An arginine on one of the target's helices stood at the centre of this site, with several binder side chains gathered around it. The target was the DNA repair protein methylated-DNA–protein-cysteine methyltransferase, and the binders were a ranked series of variants of an 88-residue minibinder. All structures and changes in binding came from computation, not from measurement.

Target sequence: MRLFFKYMPSPVGVLRLVAHDQALVAVLWENENPKRVRLAELVEQNQHPILLETEKQLSEYFSAKRQIFDLPLDFAGTDFQKQVWQALLQIPFGETRSYKDIALQIGNVKAVRAVGAANGKNPISIIAPCHRVVGANGKLVGFAGGLDNKDILLKLEKIAD

Starting binder: SESKFEKLLAAGKVDEATDMVASNEEVSELLSRSQMSELVLVVIEIKNAYKGPGALDRLLDDGYDYAVDQGYSEKQADAFFDYVKSQL

The two are predicted to dock like this:
């Protein structure tokens, strides 16, 4: 399936938004590890309707005018990874969960470390809110965008002290 | 055929699997036993959670990245996951 991208300036760096014809596939960080999310060849398309709508909603989020995203998403991964990423979507703006909370939510209480691994592989950053998952003692772990950016997102949502 | 290491992982025998990892000189020079045991637990959990074609490759990639995210060096993660790959 053909993948299209555009860049978007943001408070957490220049994001790369990736979509196919029907859904958003990825939101990548400026200093993205290219091995973290494996994607087919990307073609720059600054007028792609899904990418423009994604940019609009992210702009509204960063301006504190949006708390809930309404975008078609397409996660690629194992069934377990998809369960984790879908569970992330249920974490409300301004709340956090532990890896254990997510493991309980998906009905796999013995997979806490595997949840942490899946959270780090989240292809659609921010919109699937992996930044809202924290360690049991509040420790910031497993964040592909870097801890500074995680802190920015949490402060925007008024989670951090 | 399924290796001894793979059978131990499937049975959830963390200490015995860790004993096998610890017998590898490169891994035991770079990681403490508690670190090896923690990474064995990661492998067990991901292996149990991941099913279907390509699950092994995803286990190796995701386990490696998780280890680095937890503060293990690339050298530590390389040594440990090269051993796991050799046994699976």
């Amino acid at each position: 399936m053909r993948l299209f991208f555009k860049y978007m300036p943001s408070p957490v760096g220049v994001l790369r938004l990736v979509a196919h014809d029907q859904a958003l596939v990825a939101v990548l960080w400026e200093n993205e590890n290219p091995k973290r999310v494996r994607l087919a060849e990307l073609v720059e398309q600054n007028q792609h309707p899904i990418l423009l709508e994604t940019e609009k909603q992210l702009s509204e989020y960063f301006s504190a005018k949006r708390q809930i995203f309404d975008l078609p998403l397409d996660f690629a991964g194992t069934d377990f990874q998809k369960q984790v990423w879908q569970a992330l979507l249920q974490i409300p703006f301004g709340e956090t969960r532990s890896y254990k909370d997510i493991a309980l939510q998906i009905g796999n209480v013995k997979a806490v470390r595997a949840v942490g691994a899946a959270n780090g592989k989240n292809p659609i950053s921010i919109i699937a809110p992996c930044h809202r998952v924290v360690g049991a003692n509040g420790k910031l772990v497993g964040f592909a965008g870097g801890l500074d950016n995680k802190d920015i997102l949490l402060k925007l949502e008024k989670i951090a002290d | 055929s399924e290796s001894k290491f793979e059978k131990l992982l499937a049975a959830g025998k963390v200490d015995e699997a860790t004993d096998m990892v610890a017998s590898n000189e490169e891994v035991s020079e770079l990681l403490s036993r508690s670190q090896m045991s923690e990474l064995v637990l990661v492998v067990i959990e991901i292996k149990n959670a991941y099913k279907g074609p390509g699950a092994l490759d995803r286990l190796l990639d995701d386990g490696y990245d998780y280890a680095v995210d937890q503060g293990y060096s690339e050298k530590q993660a390389d040594a440990f996951f090269d051993y796991v790959k050799s046994q699976l």

From the binder's fourth helix, Glu38, Leu41, Val42 and Glu45 surrounded that arginine, Arg113. Glu45 also hydrogen-bonded to the target backbone at Val112, Arg113 and Ala114. On the fifth helix, Asp61 paired with target Arg38, and Asp62 and Asp65 with target Lys121.

The first design combined Glu45→Tyr with Arg58→Gln, and predicted affinity fell far below that of the start. The model could not place the binder reliably. Tyrosine cannot reproduce the glutamate's salt bridge and compact set of backbone hydrogen bonds, a likely cause, although Arg58 had also bonded to target Gln81.

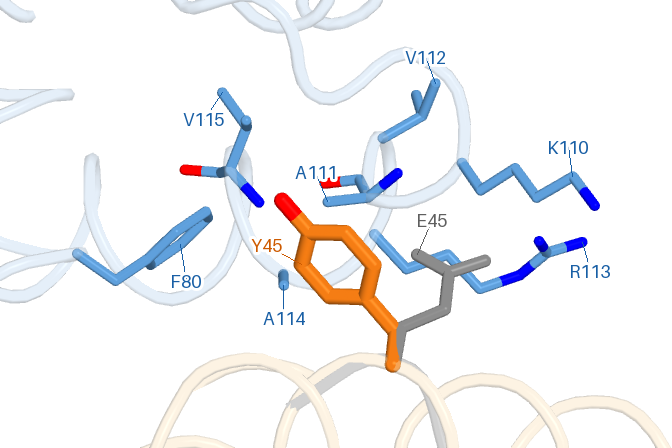
Glu45→Tyr overlaid on the earlier pose, with the old side chain gray, the new one orange and target residues, including Val112, Arg113 and Ala114, blue. The close-ups each come from a single predicted structure, whose polar contacts are dashed; some don't hold up in repeat predictions, and the text doesn't count them.

Arg58→Gln with Tyr66→Phe left predicted affinity about level, so the start remained the running best. Gln58 still touched target Thr78 and Gln81, without the hydrogen bond. Phe66 stayed against target Gly116 and Ala117 and reached Arg113, suggesting that the tyrosine hydroxyl was dispensable.

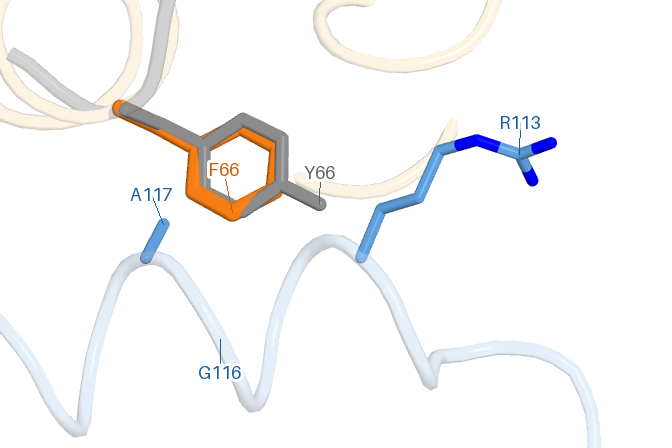
Tyr66→Phe beside target Arg113, Gly116 and Ala117.

Ser34→Asp and Ser37→Lys brought a predicted gain and were carried forward. Neither fourth-helix position had a lasting target contact before or after, and binder Arg58 lost its hydrogen bond to target Gln81. The contacts did not explain the gain, though the opposite charges may have stabilized the helix.

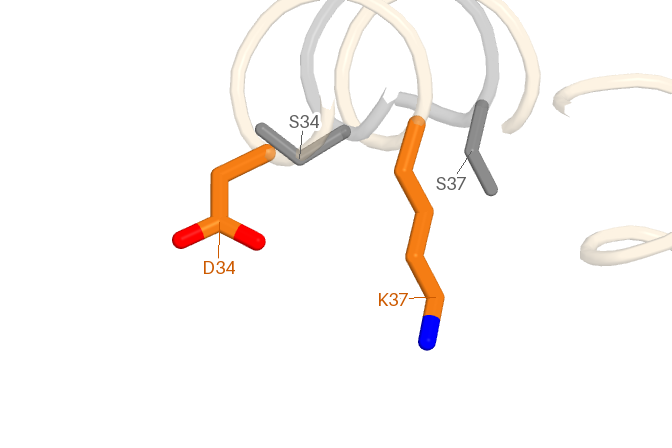
Ser34→Asp and Ser37→Lys, with no target residue close enough to draw.

With Arg58→Ile and Asp69→Leu, the modelled interface improved, giving a new running best. Ile58 kept the contact with target Thr78. Where Asp69 had only grazed a target loop, Leu69 lay against its Phe143 and formed a backbone-to-backbone hydrogen bond with Gly142. Nonpolar packing may have helped at either position, even as binder Glu38 drew away from target Arg113, and binder Tyr50 from target Phe80.

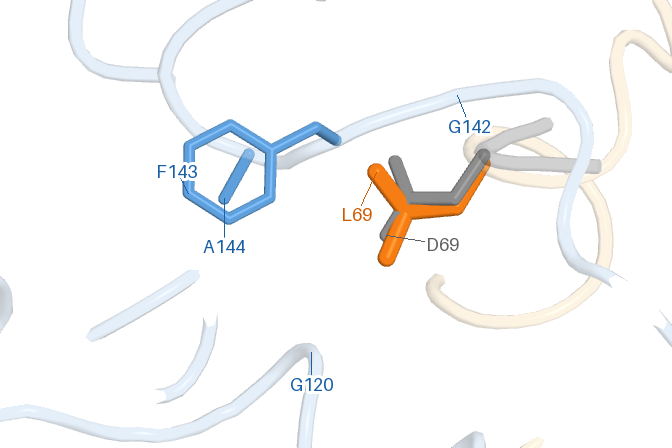
Asp69→Leu near target Gly142, Phe143 and Ala144.

Ile58→Met plus Leu69→Lys produced a large predicted loss, and neither was kept. Met58 still met target Thr78, but Lys69 merely brushed the loop and lacked the bond to Gly142. A charged side chain probably suited that patch poorly.

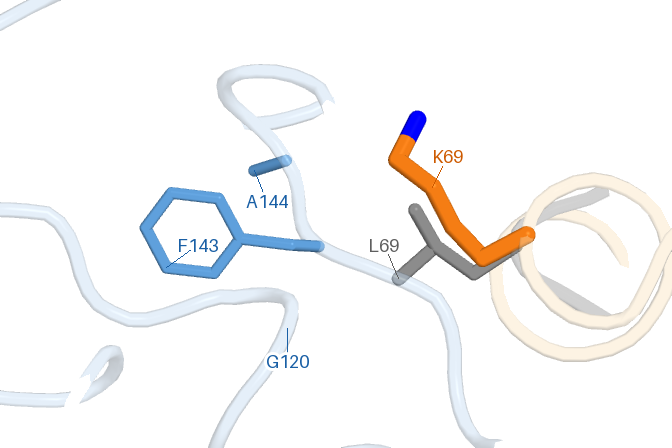
Leu69→Lys near target Gly120, Phe143 and Ala144.

The design carrying Glu38→Asp and Tyr50→Asn was more likely to bind, by the model, and became the running best. Asp38 formed a salt bridge with target Arg113, while binder Glu45 lost its own. Asn50, in a binder loop, kept the tyrosine's contact with target Thr78 and added a hydrogen bond, a natural pairing for an amide and a threonine. Either mutation could have been responsible.

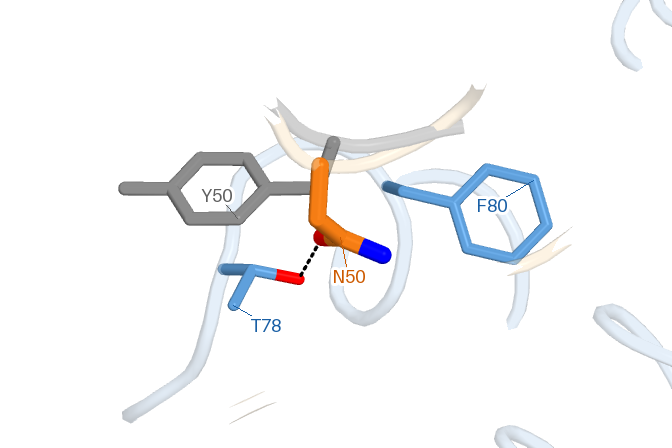
Tyr50→Asn beside target Thr78 and Phe80.

After Leu41→Glu and Ile58→Gln, predicted affinity fell steeply, and the pair was dropped. Glu41 added a salt bridge to the existing contact with target Arg113. Gln58 still touched target Thr78, but binder Asn50 lost its hydrogen bond there. The extra charge pairing apparently did not repay that loss or the removal of two nonpolar side chains.

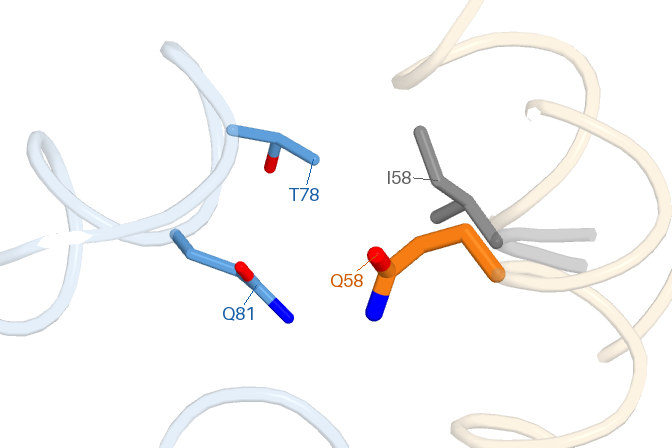
Ile58→Gln beside target Thr78 and Gln81.

For Ala49→Met with Tyr66→Glu, the predicted effect was strongly negative. Met49 extended beyond target Phe80 to Asn108 and Ala111. Glu66 bonded to the backbone of target Ala117 but gave up the ring's contact with Arg113. Crowding at 49 or the missing ring could have outweighed the added contacts.

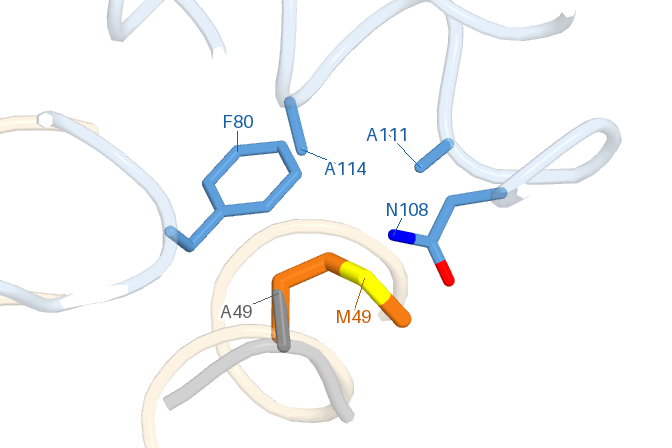
Ala49→Met among target Phe80, Asn108, Ala111 and Ala114.

Asp62→Phe and Tyr66→Leu made the modelled interface deteriorate sharply, leaving no dependable bound arrangement. Asp62 had hydrogen-bonded to target Gln81 and paired with Lys121, neither of which a phenylalanine side chain can do. Removing the ring at 66 may have added to the cost.

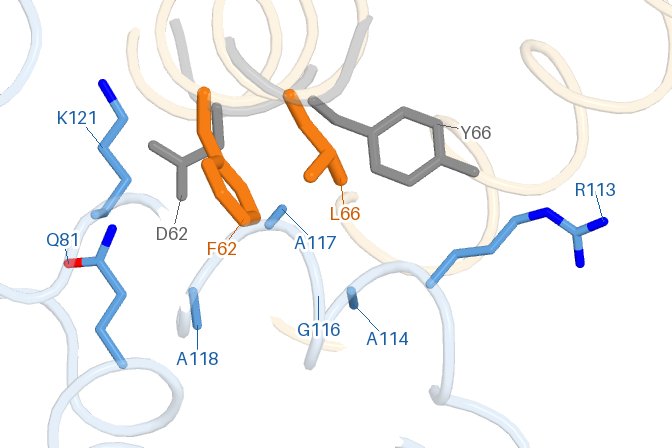
Asp62→Phe and Tyr66→Leu overlaid on the earlier pose, near target Gln81, Arg113, Ala117 and Lys121.

With Val42→Glu and Gln70→Tyr, the design was much less likely to bind, by the model, and its placement was uncertain. Val42 had rested against target Arg113, while Gln70 had hardly reached target Val141. A longer, charged residue at 42 may have fitted badly, though the bulky tyrosine could also have interfered.

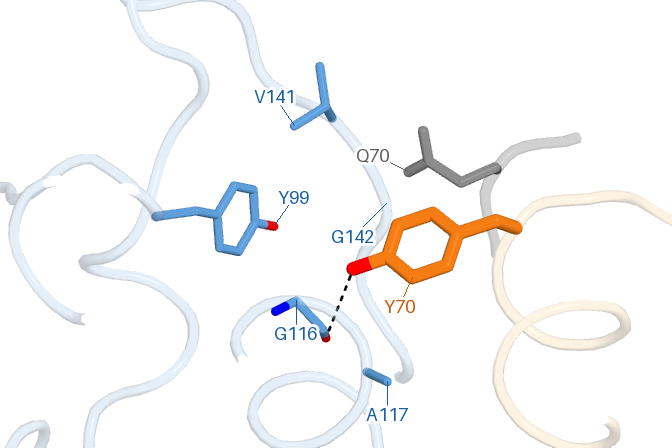
Gln70→Tyr near target Tyr99, Val141 and Gly142.

Glu45→Gln together with Asp61→Tyr gave a large predicted loss, and no convincing complex emerged. Glu45 had held the target backbone around Arg113, and Asp61 had paired with target Arg38 and Lys121. Both mutations removed a negative charge, which probably mattered on this basic surface.

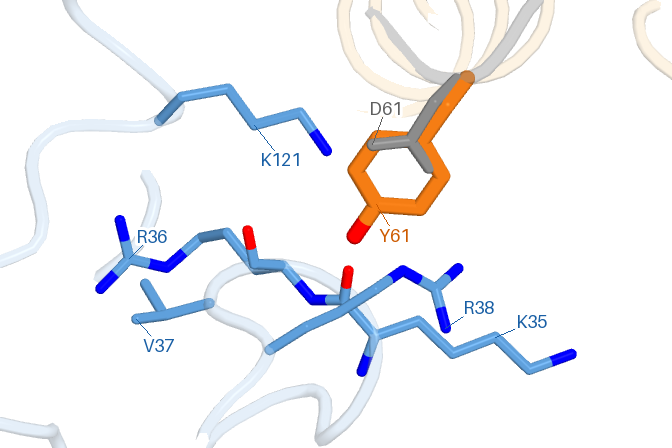
Asp61→Tyr overlaid on the earlier pose, near target Arg36, Arg38 and Lys121.

Gln70→Met and Gly71→Val sent predicted affinity far down, with the binder's position unresolved. Both original residues had only skimmed target Val141, so contacts offered little explanation. Valine may have strained the loop after the fifth helix, since glycine allows backbone angles that valine disfavors.

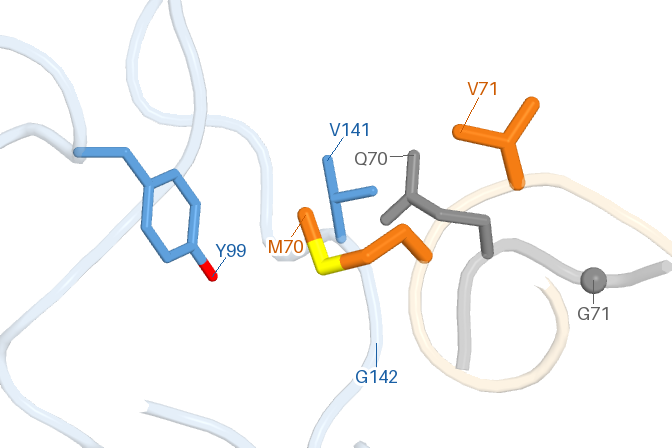
Gln70→Met and Gly71→Val near target Tyr99, Val141 and Gly142.

Asp38→Glu and Asp65→Glu had a positive predicted effect, and both entered the running best. The restored Glu38 scarcely reached target Arg113, whose salt bridge returned to binder Glu45. Glu65 still touched target Lys121 and now reached Arg36 and Gly120, although binder positions 62 and 65 both lost their salt bridges to the lysine. Broader packing, including binder Asn50 against target Phe80, may have compensated.

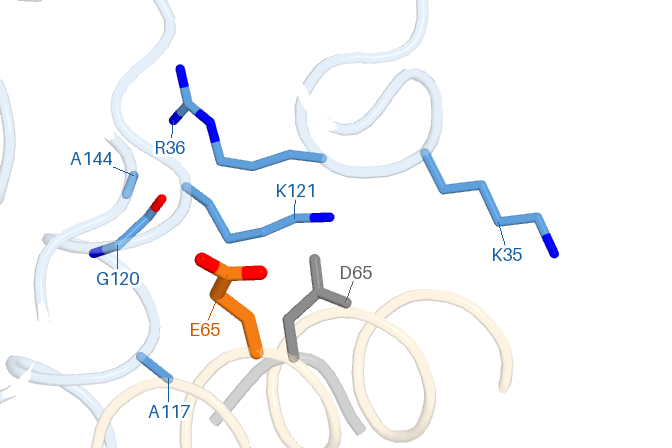
Asp65→Glu among target Arg36, Gly120 and Lys121.

Under Asp61→Gln and Leu69→Thr, the modelled interface deteriorated greatly, and the running best stood. Gln61 exchanged a salt bridge with target Arg38 for a hydrogen bond to Lys121. The smaller Thr69 still touched target Gly142 but lost both the backbone bond and the Phe143 contact. Either change could have been costly.

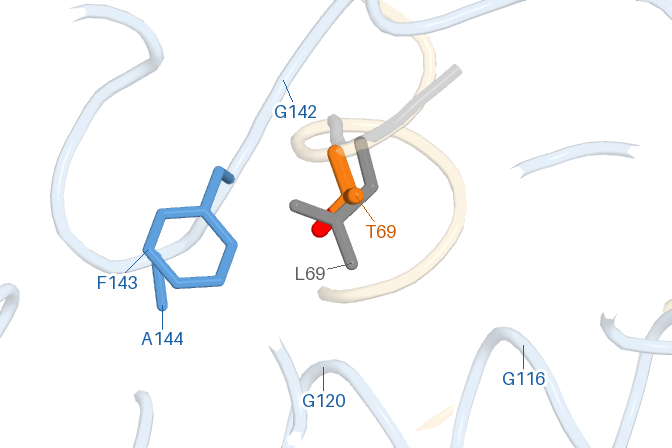
Leu69→Thr near target Gly120, Gly142 and Phe143.

Glu45→Ile with Asn50→Thr led to a heavy predicted loss, without a trustworthy structure of the complex. Isoleucine's side chain could offer neither hydrogen bonds to the target backbone nor a charge to Arg113, the likelier problem. Threonine may also have been too short to keep the asparagine's bond to target Thr78.

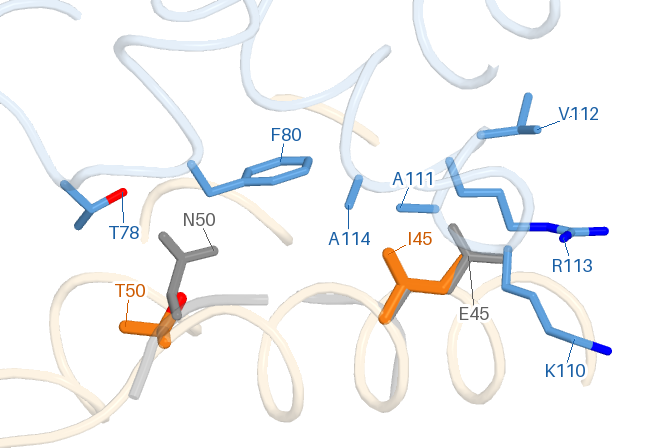
Glu45→Ile and Asn50→Thr overlaid on the earlier pose, near target Thr78, Phe80 and Arg113.

Combining Tyr66→Asn and Leu69→Phe made binding far less likely, by the model. Asn66 retained target Ala117 but lost Arg113. Phe69 spread across target Gly142, Phe143 and Ala144, yet lacked the backbone hydrogen bond, perhaps because its larger ring shifted the helix.

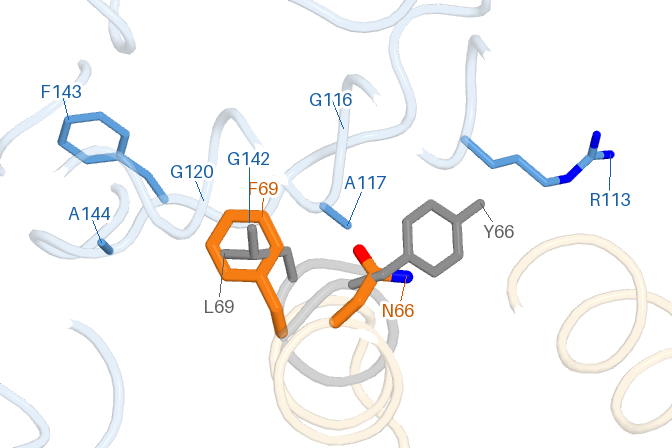
Tyr66→Asn and Leu69→Phe near target Arg113, Ala117, Gly142 and Phe143.

The predicted effect of Val42→Trp and Leu69→Gly was severely negative, and the model settled on no clear placement. Tryptophan may have crowded target Arg113 where valine had fitted. Glycine removed the side chain that had met target Phe143 and could have loosened the helix.

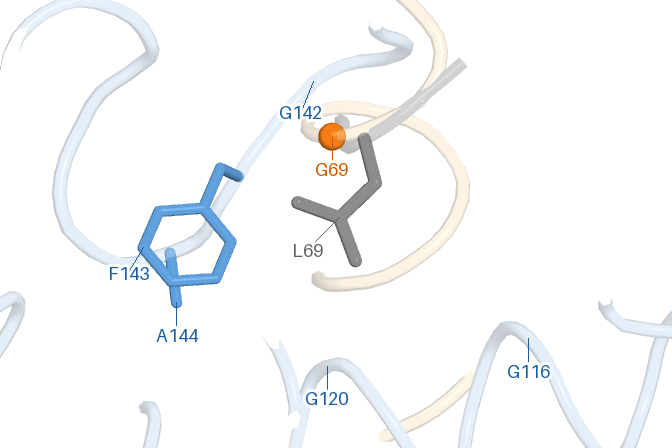
Leu69→Gly overlaid on the earlier pose, near target Gly142, Phe143 and Ala144.

The best design overall carried Ser34→Asp, Ser37→Lys, Tyr50→Asn, Arg58→Ile, Asp65→Glu and Asp69→Leu, with position 38 back at glutamate. It showed a large predicted gain over the start, and its interface was modelled with confidence.

Final binder: SESKFEKLLAAGKVDEATDMVASNEEVSELLSRDQMKELVLVVIEIKNANKGPGALDILLDDGYEYAVLQGYSEKQADAFFDYVKSQL

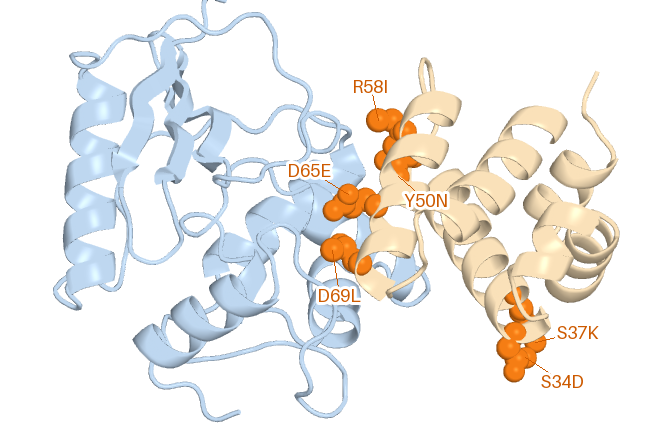
The final complex, with the target pale blue, the binder pale orange and side chains that differ from the start as orange spheres.

Because mutations came in pairs, the preferences at single positions remain inferences. The predictions favored a binder with glutamate at 45, engaging target Arg113 and the neighbouring backbone, supported by aliphatic residues at 41, 42 and 46 and a small alanine at 49. Near target Thr78, they favored a hydrogen-bonding asparagine at 50 and a nonpolar isoleucine at 58. Along the fifth helix, they preferred acids at 61, 62 and 65 facing the target's basic residues and Gln81, an aromatic ring at 66 over target Ala117, and leucine at 69 against target Gly142 and Phe143.

The predictions disfavored designs that removed the charge at binder positions 45, 61 or 62, enlarged 42 or 49, lost the ring at 66, or replaced Leu69 or Gly71. Designs with extra acids at 41 or 42 also fared poorly, suggesting that target Arg113 was best served by a well-placed glutamate with nonpolar packing around it.